The target was MICA_1917, a UPF0235 family protein from Micavibrio aeruginosavorus. The site lay where its N-terminal segment and neighbouring strands meet a helix near the C-terminus, and the binder was a nanobody of 121 residues.

The target sequence was: MARNNDLNGAVLHIRLSPGASSDGFRGWMTDEQGRDVLKISVTAIAENGKANEALIKLLSKTLKHPKTAIEIRSGHTDRNKVLYFDGLAADTLASRLPR

The starting nanobody was: QVQLQESGGGLVQAGGSLRLSCAASGRLGPIDSTGWYRQAPGKERELVATITSGGSTNYADSVRGRFTIARDNAKNTVYLQMNSLNPEDTAVYYCNAFILNRRSRLLQQYWGQGTQVTVSS

Nothing here was measured: the structures were computed, and each mutation's effect was inferred from how a model judged the interface. Residues are numbered sequentially along each chain, not by an antibody scheme.

The starting design touched the target almost entirely through CDR3, where all the mutations fell. Each step was compared with the baseline, the best design up to that point.

Step 1 was Gln109Tyr, and predicted binding was greatly reduced. The nanobody's glutamine had packed against the target's Asn8, Gly9 and Tyr84, hydrogen bonding to the last two. A rigid ring may have fitted those contacts poorly in this loop, though the model could not place the variant reliably.

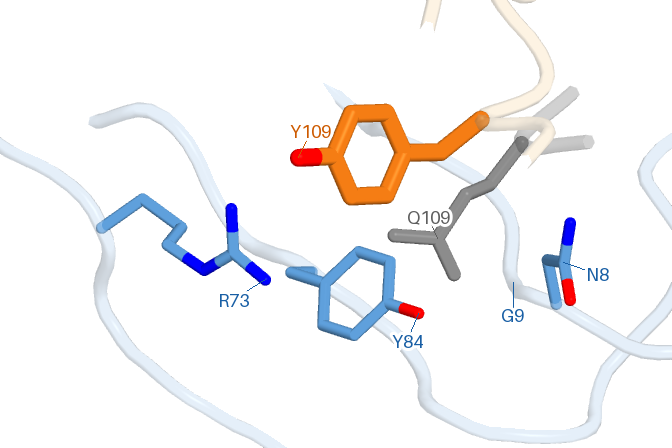
Gln109Tyr is shown near Asn8, Gly9 and Tyr84, with the old side chain gray, the new one orange and target residues blue. The close-ups each come from a single predicted structure, whose polar contacts are dashed; some don't hold up in repeat predictions, and the text doesn't count them.

Step 2 combined Asn101Phe with Arg105His, and predicted affinity decreased. Asn101 had hydrogen bonded to the target's Asp91, while Arg105 formed a salt bridge with its Asp36. The new pose was uncertain, but phenylalanine cannot donate that bond and histidine is mostly neutral, so both acids may have lost a partner.

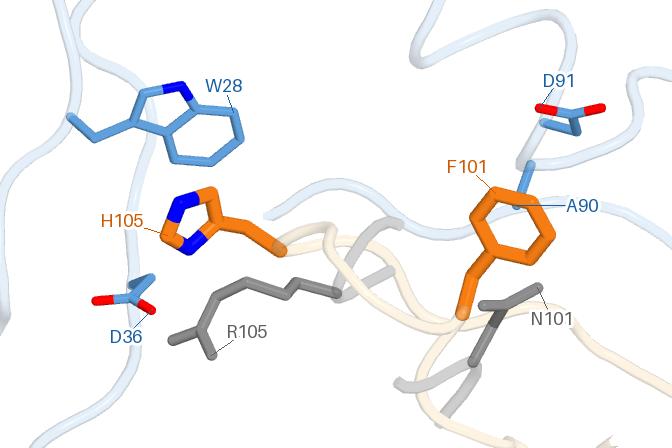
Asn101Phe and Arg105His are shown with Ala90, Asp91 and Asp36.

With Phe98Gly, in step 3, the design was predicted to bind worse. The ring had rested on the target's Val11 and Tyr84. No dependable pose emerged, and removing the side chain presumably uncovered that hydrophobic patch.

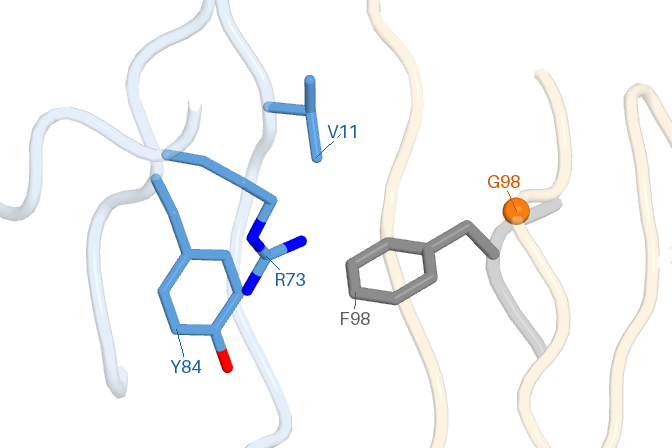
Phe98Gly is shown beside Val11 and Tyr84.

Step 4, Phe98Tyr with Asn101Trp, was expected to reduce affinity sharply. It added a hydroxyl to the ring lying on the target's Val11 and Tyr84, and replaced Asp91's small polar partner with a bulky indole. Either could have upset the fit, and the complex was left unresolved.

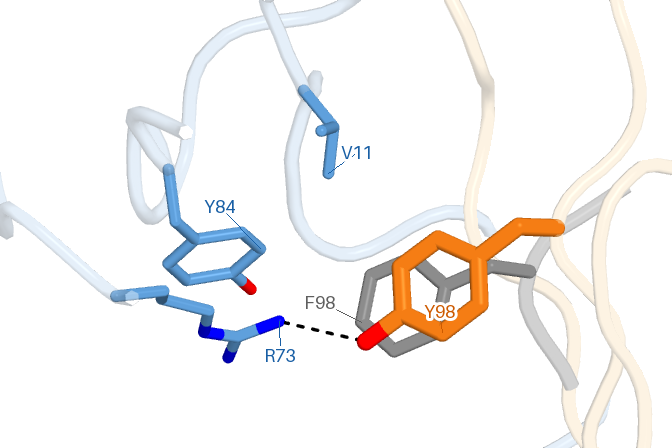
Phe98Tyr is shown with Val11, Arg73 and Tyr84.

Step 5 paired Leu107Met with Tyr110Thr and was less likely to bind, by the model. Leu107 had packed on the target's Val11 and shared a backbone hydrogen bond with it, whereas Tyr110 only grazed Asn8. With no trustworthy pose, the contacts did not explain the loss.

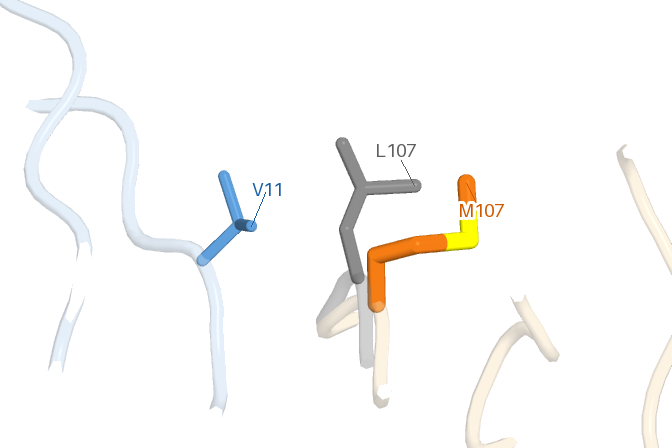
Leu107Met is shown next to Val11.

After Ser104Arg and Leu107Ser, in step 6, predicted binding was essentially unchanged. Ser107 kept the backbone bond to the target's Val11 without the packing, and position 104 left Ala90 to brush residues 34 to 36. The pose shifted, and Asn101 lost its bond to Asp91. A new salt bridge from the nanobody's Asp32 to the target's Arg35 may have compensated. The starting design remained the baseline.

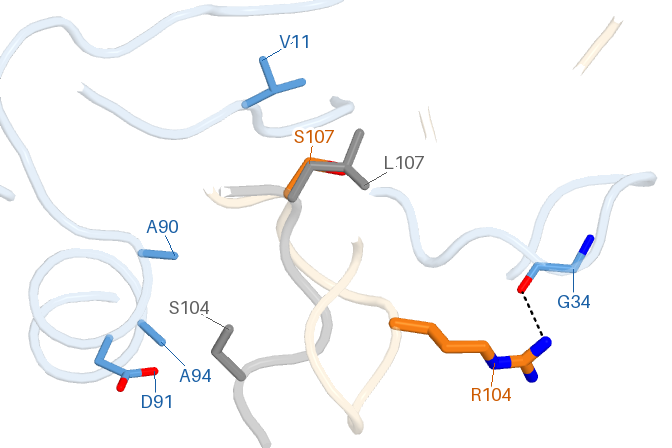
Ser104Arg and Leu107Ser are shown with Val11, Gly34, Ala90 and Asp91.

Step 7 made the single mutation Asn101Arg, and predicted affinity increased. The hydrogen bond to the target's Asp91 became a salt bridge, and the nanobody's Ser104 traded packing on Ala90 for its own hydrogen bond to Asp91. A long, positive side chain seemed well suited to this acid on the helix. Arg101 was carried forward.

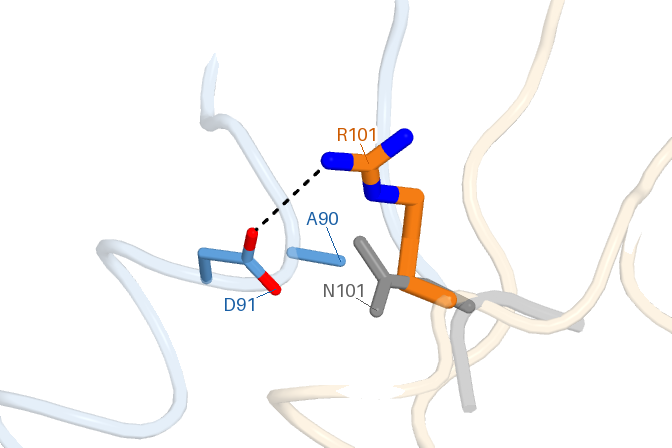
Asn101Arg is shown beside Ala90 and Asp91.

In step 8, Arg101Lys and Leu106Trp together were predicted to bind far worse. Lysine retains the charge but lacks arginine's broad hydrogen bonding group, and tryptophan is much larger than the leucine that had packed on the target's Leu93 and Ala94. The pose was unreliable, and neither mutation could be singled out.

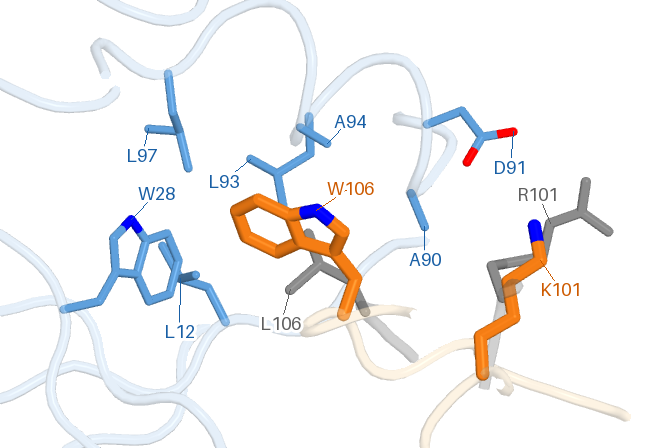
Arg101Lys and Leu106Trp are shown with Trp28, Asp91, Leu93 and Ala94.

Step 9 brought Leu106Asp and Leu107Gly, and predicted affinity fell steeply. The two leucines had covered the target's Leu93, Ala94 and Val11. The model found no convincing arrangement, perhaps because a charge now faced a nonpolar surface while glycine loosened the neighbouring backbone.

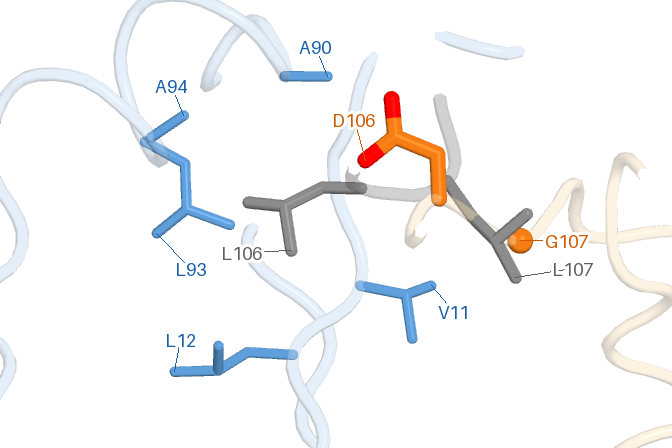
Leu106Asp and Leu107Gly are shown with Val11, Leu93 and Ala94.

Step 10 tested Gln109Tyr with Arg101 in place, and predicted binding was strongly reduced. The glutamine had still been bonded to the target's Gly9 and Tyr84, and the tyrosine variant had no well defined pose. Arg101 had apparently not made this exchange tolerable.

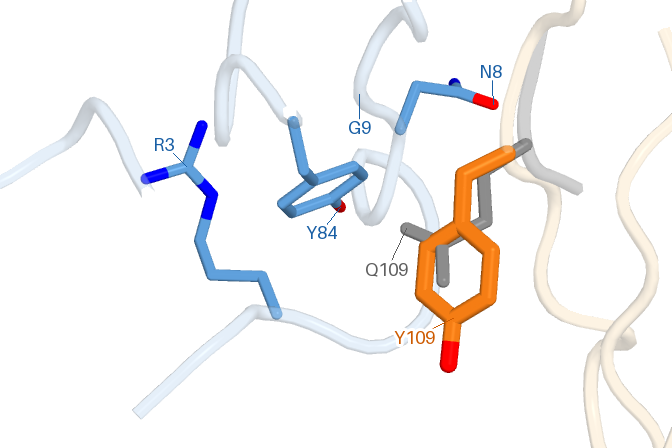
Gln109Tyr is shown among Arg3, Asn8, Gly9 and Tyr84.

Ser104Asn with Arg105Gly, step 11, was much less likely to bind, by the model. Ser104 had hydrogen bonded to the target's Asp91, and Arg105 had paired with Asp36. Glycine necessarily gave up that salt bridge, a plausible cause, though the pose was uncertain and the asparagine may also have mattered.

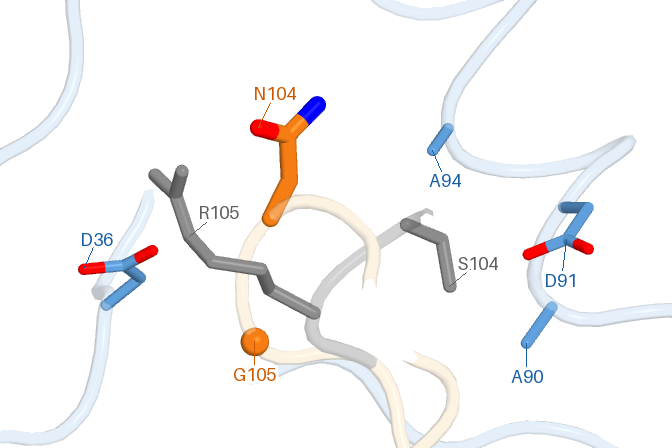
Ser104Asn and Arg105Gly are shown with Asp36 and Asp91, the variant laid onto the earlier design's pose.

Step 12, Ser104Arg with Leu106Tyr, was expected to reduce affinity. Tyr106 kept the contacts with the target's Leu93 and Ala94 and added Leu12 and Trp28, with Arg105 also reaching Trp28. But Arg104 only skimmed Arg35 and Asp36, giving up serine's bond to Asp91. The extra packing may not have repaid that loss.

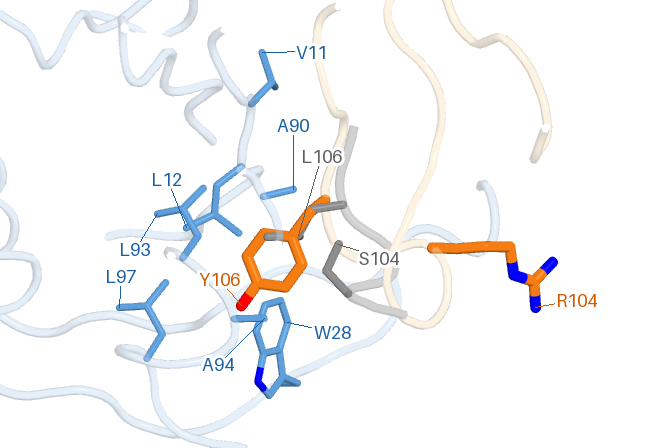
Ser104Arg and Leu106Tyr are shown with Leu12, Trp28, Leu93 and Ala94.

Step 13 combined Leu107Tyr with Gln109Tyr, and predicted binding was improved. Both positions kept their backbone bonds, to the target's Val11 and Gly9 respectively. Position 107 stopped packing on Val11, while Tyr109 packed on Val11, Tyr84, Met1 and Ala2 and hydrogen bonded to the Met1 backbone. Nearby, Gln108 exchanged its bond to Gly9 for packing on Gly9 and Ala10. Arg101 gained contact with Ala90, while Phe98 left Tyr84 and Leu106 left Ala94.

Tyr109 had twice fared badly beside Leu107, so its value evidently depended on that neighbour, perhaps because replacing the leucine freed room over Val11. Tyr107 was never tested alone. Both tyrosines joined the baseline.

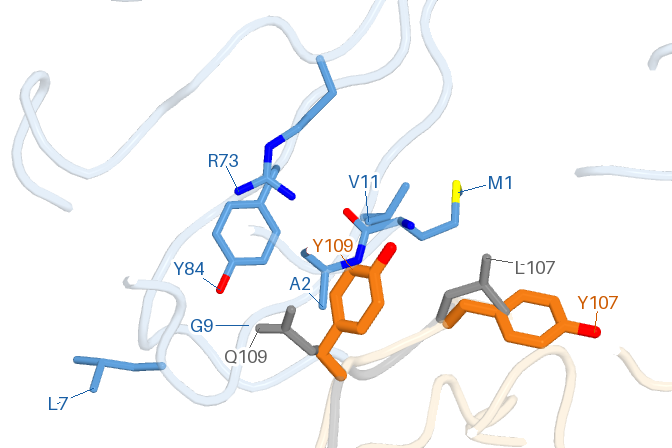
Leu107Tyr and Gln109Tyr are shown with Met1, Ala2, Gly9, Val11 and Tyr84.

With Gln108Phe and Tyr109Asn, in step 14, predicted affinity decreased greatly. Gln108 had hydrogen bonded to the backbone of the target's Ala90, which a phenylalanine side chain cannot do, and asparagine offered far less packing surface than Tyr109. The model did not settle on a pose.

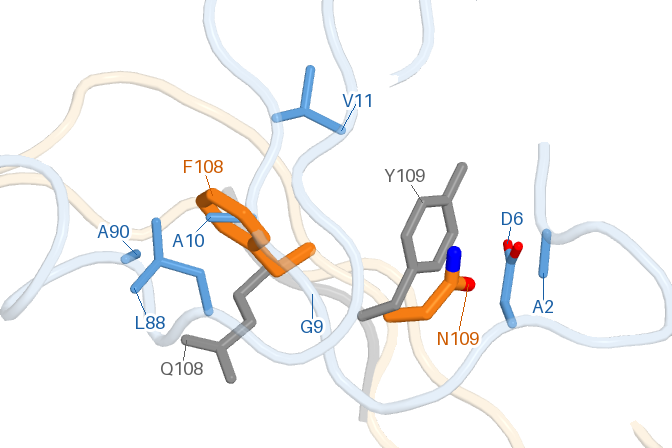
Gln108Phe and Tyr109Asn are shown with Gly9, Val11 and Ala90, the variant laid onto the earlier design's pose.

Step 15 isolated Tyr109Asn, which was predicted to bind much worse. Asparagine kept the backbone bond to the target's Gly9, touched Asn8 and hydrogen bonded to Tyr84, much like the original glutamine. However, the ring's packing on Met1, Ala2, Val11 and Tyr84 was gone, as was Gln108's on Gly9 and Ala10. Alongside Tyr107, a small amide seemed unable to replace the ring.

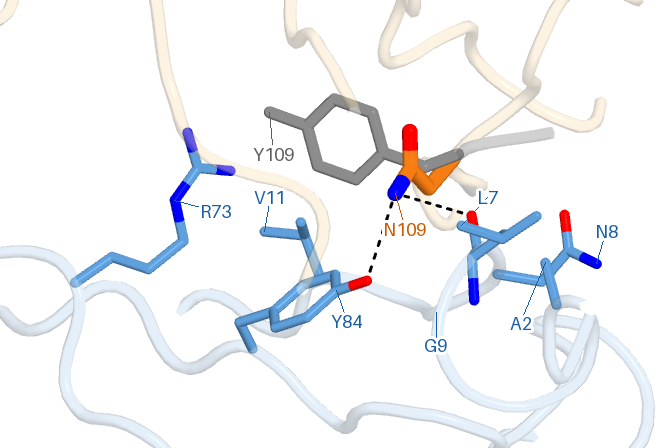
Tyr109Asn is shown with Ala2, Asn8, Gly9, Val11 and Tyr84.

Step 16, Arg102Pro with Arg103Glu, was expected to enhance affinity. Position 102 had no lasting target contact before or after. Arg103 had packed on the target's Asp91, and glutamate put a like charge near it. Arg101 gained packing on Asp91, but Ser104 lost a backbone bond to it and Tyr109 came off Val11. These contacts did not explain the gain, though proline may have stiffened the loop. Both mutations were kept.

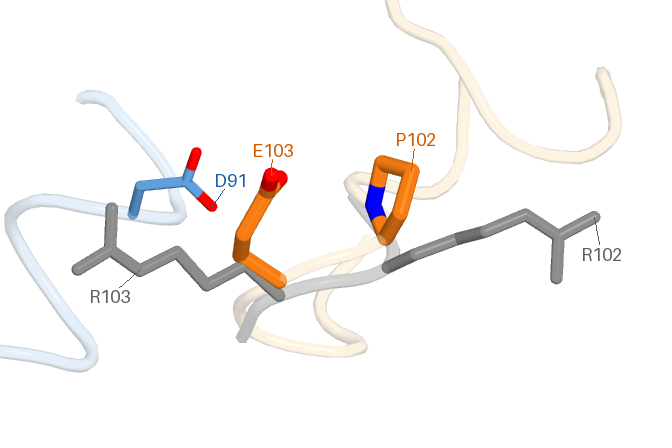
Arg102Pro and Arg103Glu are shown near Asp91.

In step 17, Arg101Gly and Leu106Gln left the design far less likely to bind, by the model. Glycine removed the salt bridge to the target's Asp91, and glutamine put a polar group where leucine had packed on Leu12 and Ala94. Either could account for the result, and no credible pose was found.

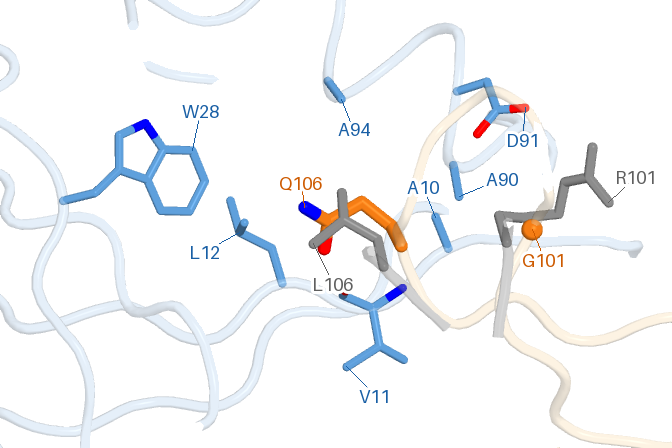
Arg101Gly and Leu106Gln are shown with Leu12, Asp91 and Ala94, the variant laid onto the earlier design's pose.

Step 18 was Ser104Thr with Tyr109Phe, and predicted binding was heavily reduced. Threonine added a methyl group beside the bond to the target's Asp91, and phenylalanine removed the hydroxyl from the ring resting on Tyr84. The pose was uncertain, and the old contacts did not explain so large a loss from such modest changes.

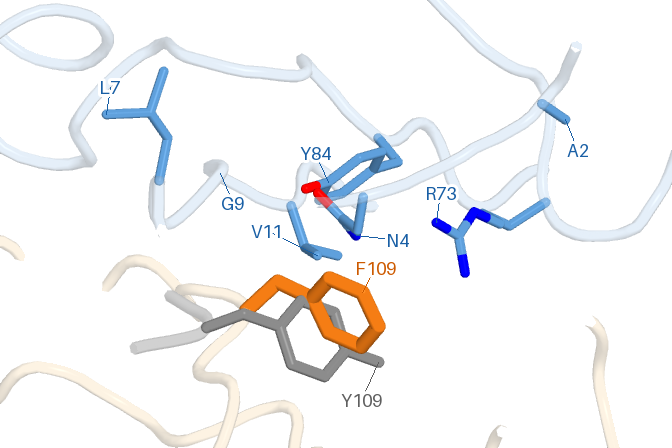
Tyr109Phe is shown with Ala2, Gly9, Val11 and Tyr84.

The best design overall came from step 16, carrying Asn101Arg, Arg102Pro, Arg103Glu, Leu107Tyr and Gln109Tyr. Its interface was modelled with confidence, and it was predicted to bind far better than the start.

Its sequence was: QVQLQESGGGLVQAGGSLRLSCAASGRLGPIDSTGWYRQAPGKERELVATITSGGSTNYADSVRGRFTIARDNAKNTVYLQMNSLNPEDTAVYYCNAFILRPESRLYQYYWGQGTQVTVSS

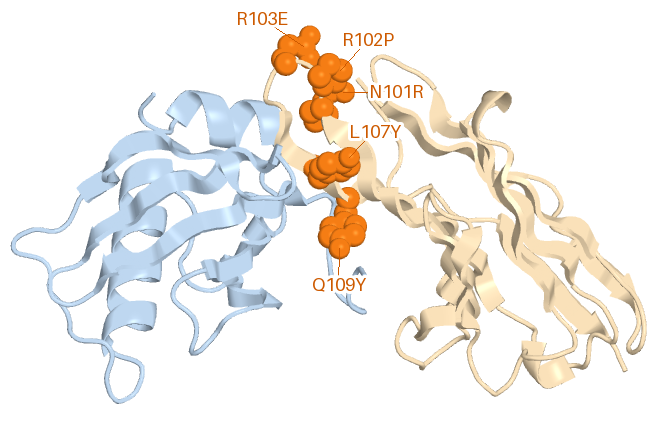
The whole final complex is shown, target pale blue and binder pale orange, with side chains that differ from the start as orange spheres.

So what did this target want? The predictions favored a CDR3 that made backbone bonds from positions 107 and 109 to the target's Val11 and Gly9, with tyrosines at both positions as a pair. They favored Arg101 and a small, polar Ser104 against the target's Asp91, and retained Arg105 against Asp36 and Gln108 bonded to the Ala90 backbone. Hydrophobic side chains suited the rest, with Phe98 on Val11 and Leu106 on Leu12 and Ala94. Pro102 and Glu103 were favored together, for unclear reasons.

The predictions argued against removing the ring at 98, placing Tyr109 beside Leu107, or shrinking Tyr109 to asparagine beside Tyr107. Designs that gave up Arg101 or Arg105, or replaced Leu106 with something polar or bulky, were also predicted to bind worse, although each of those mutations came with a second one.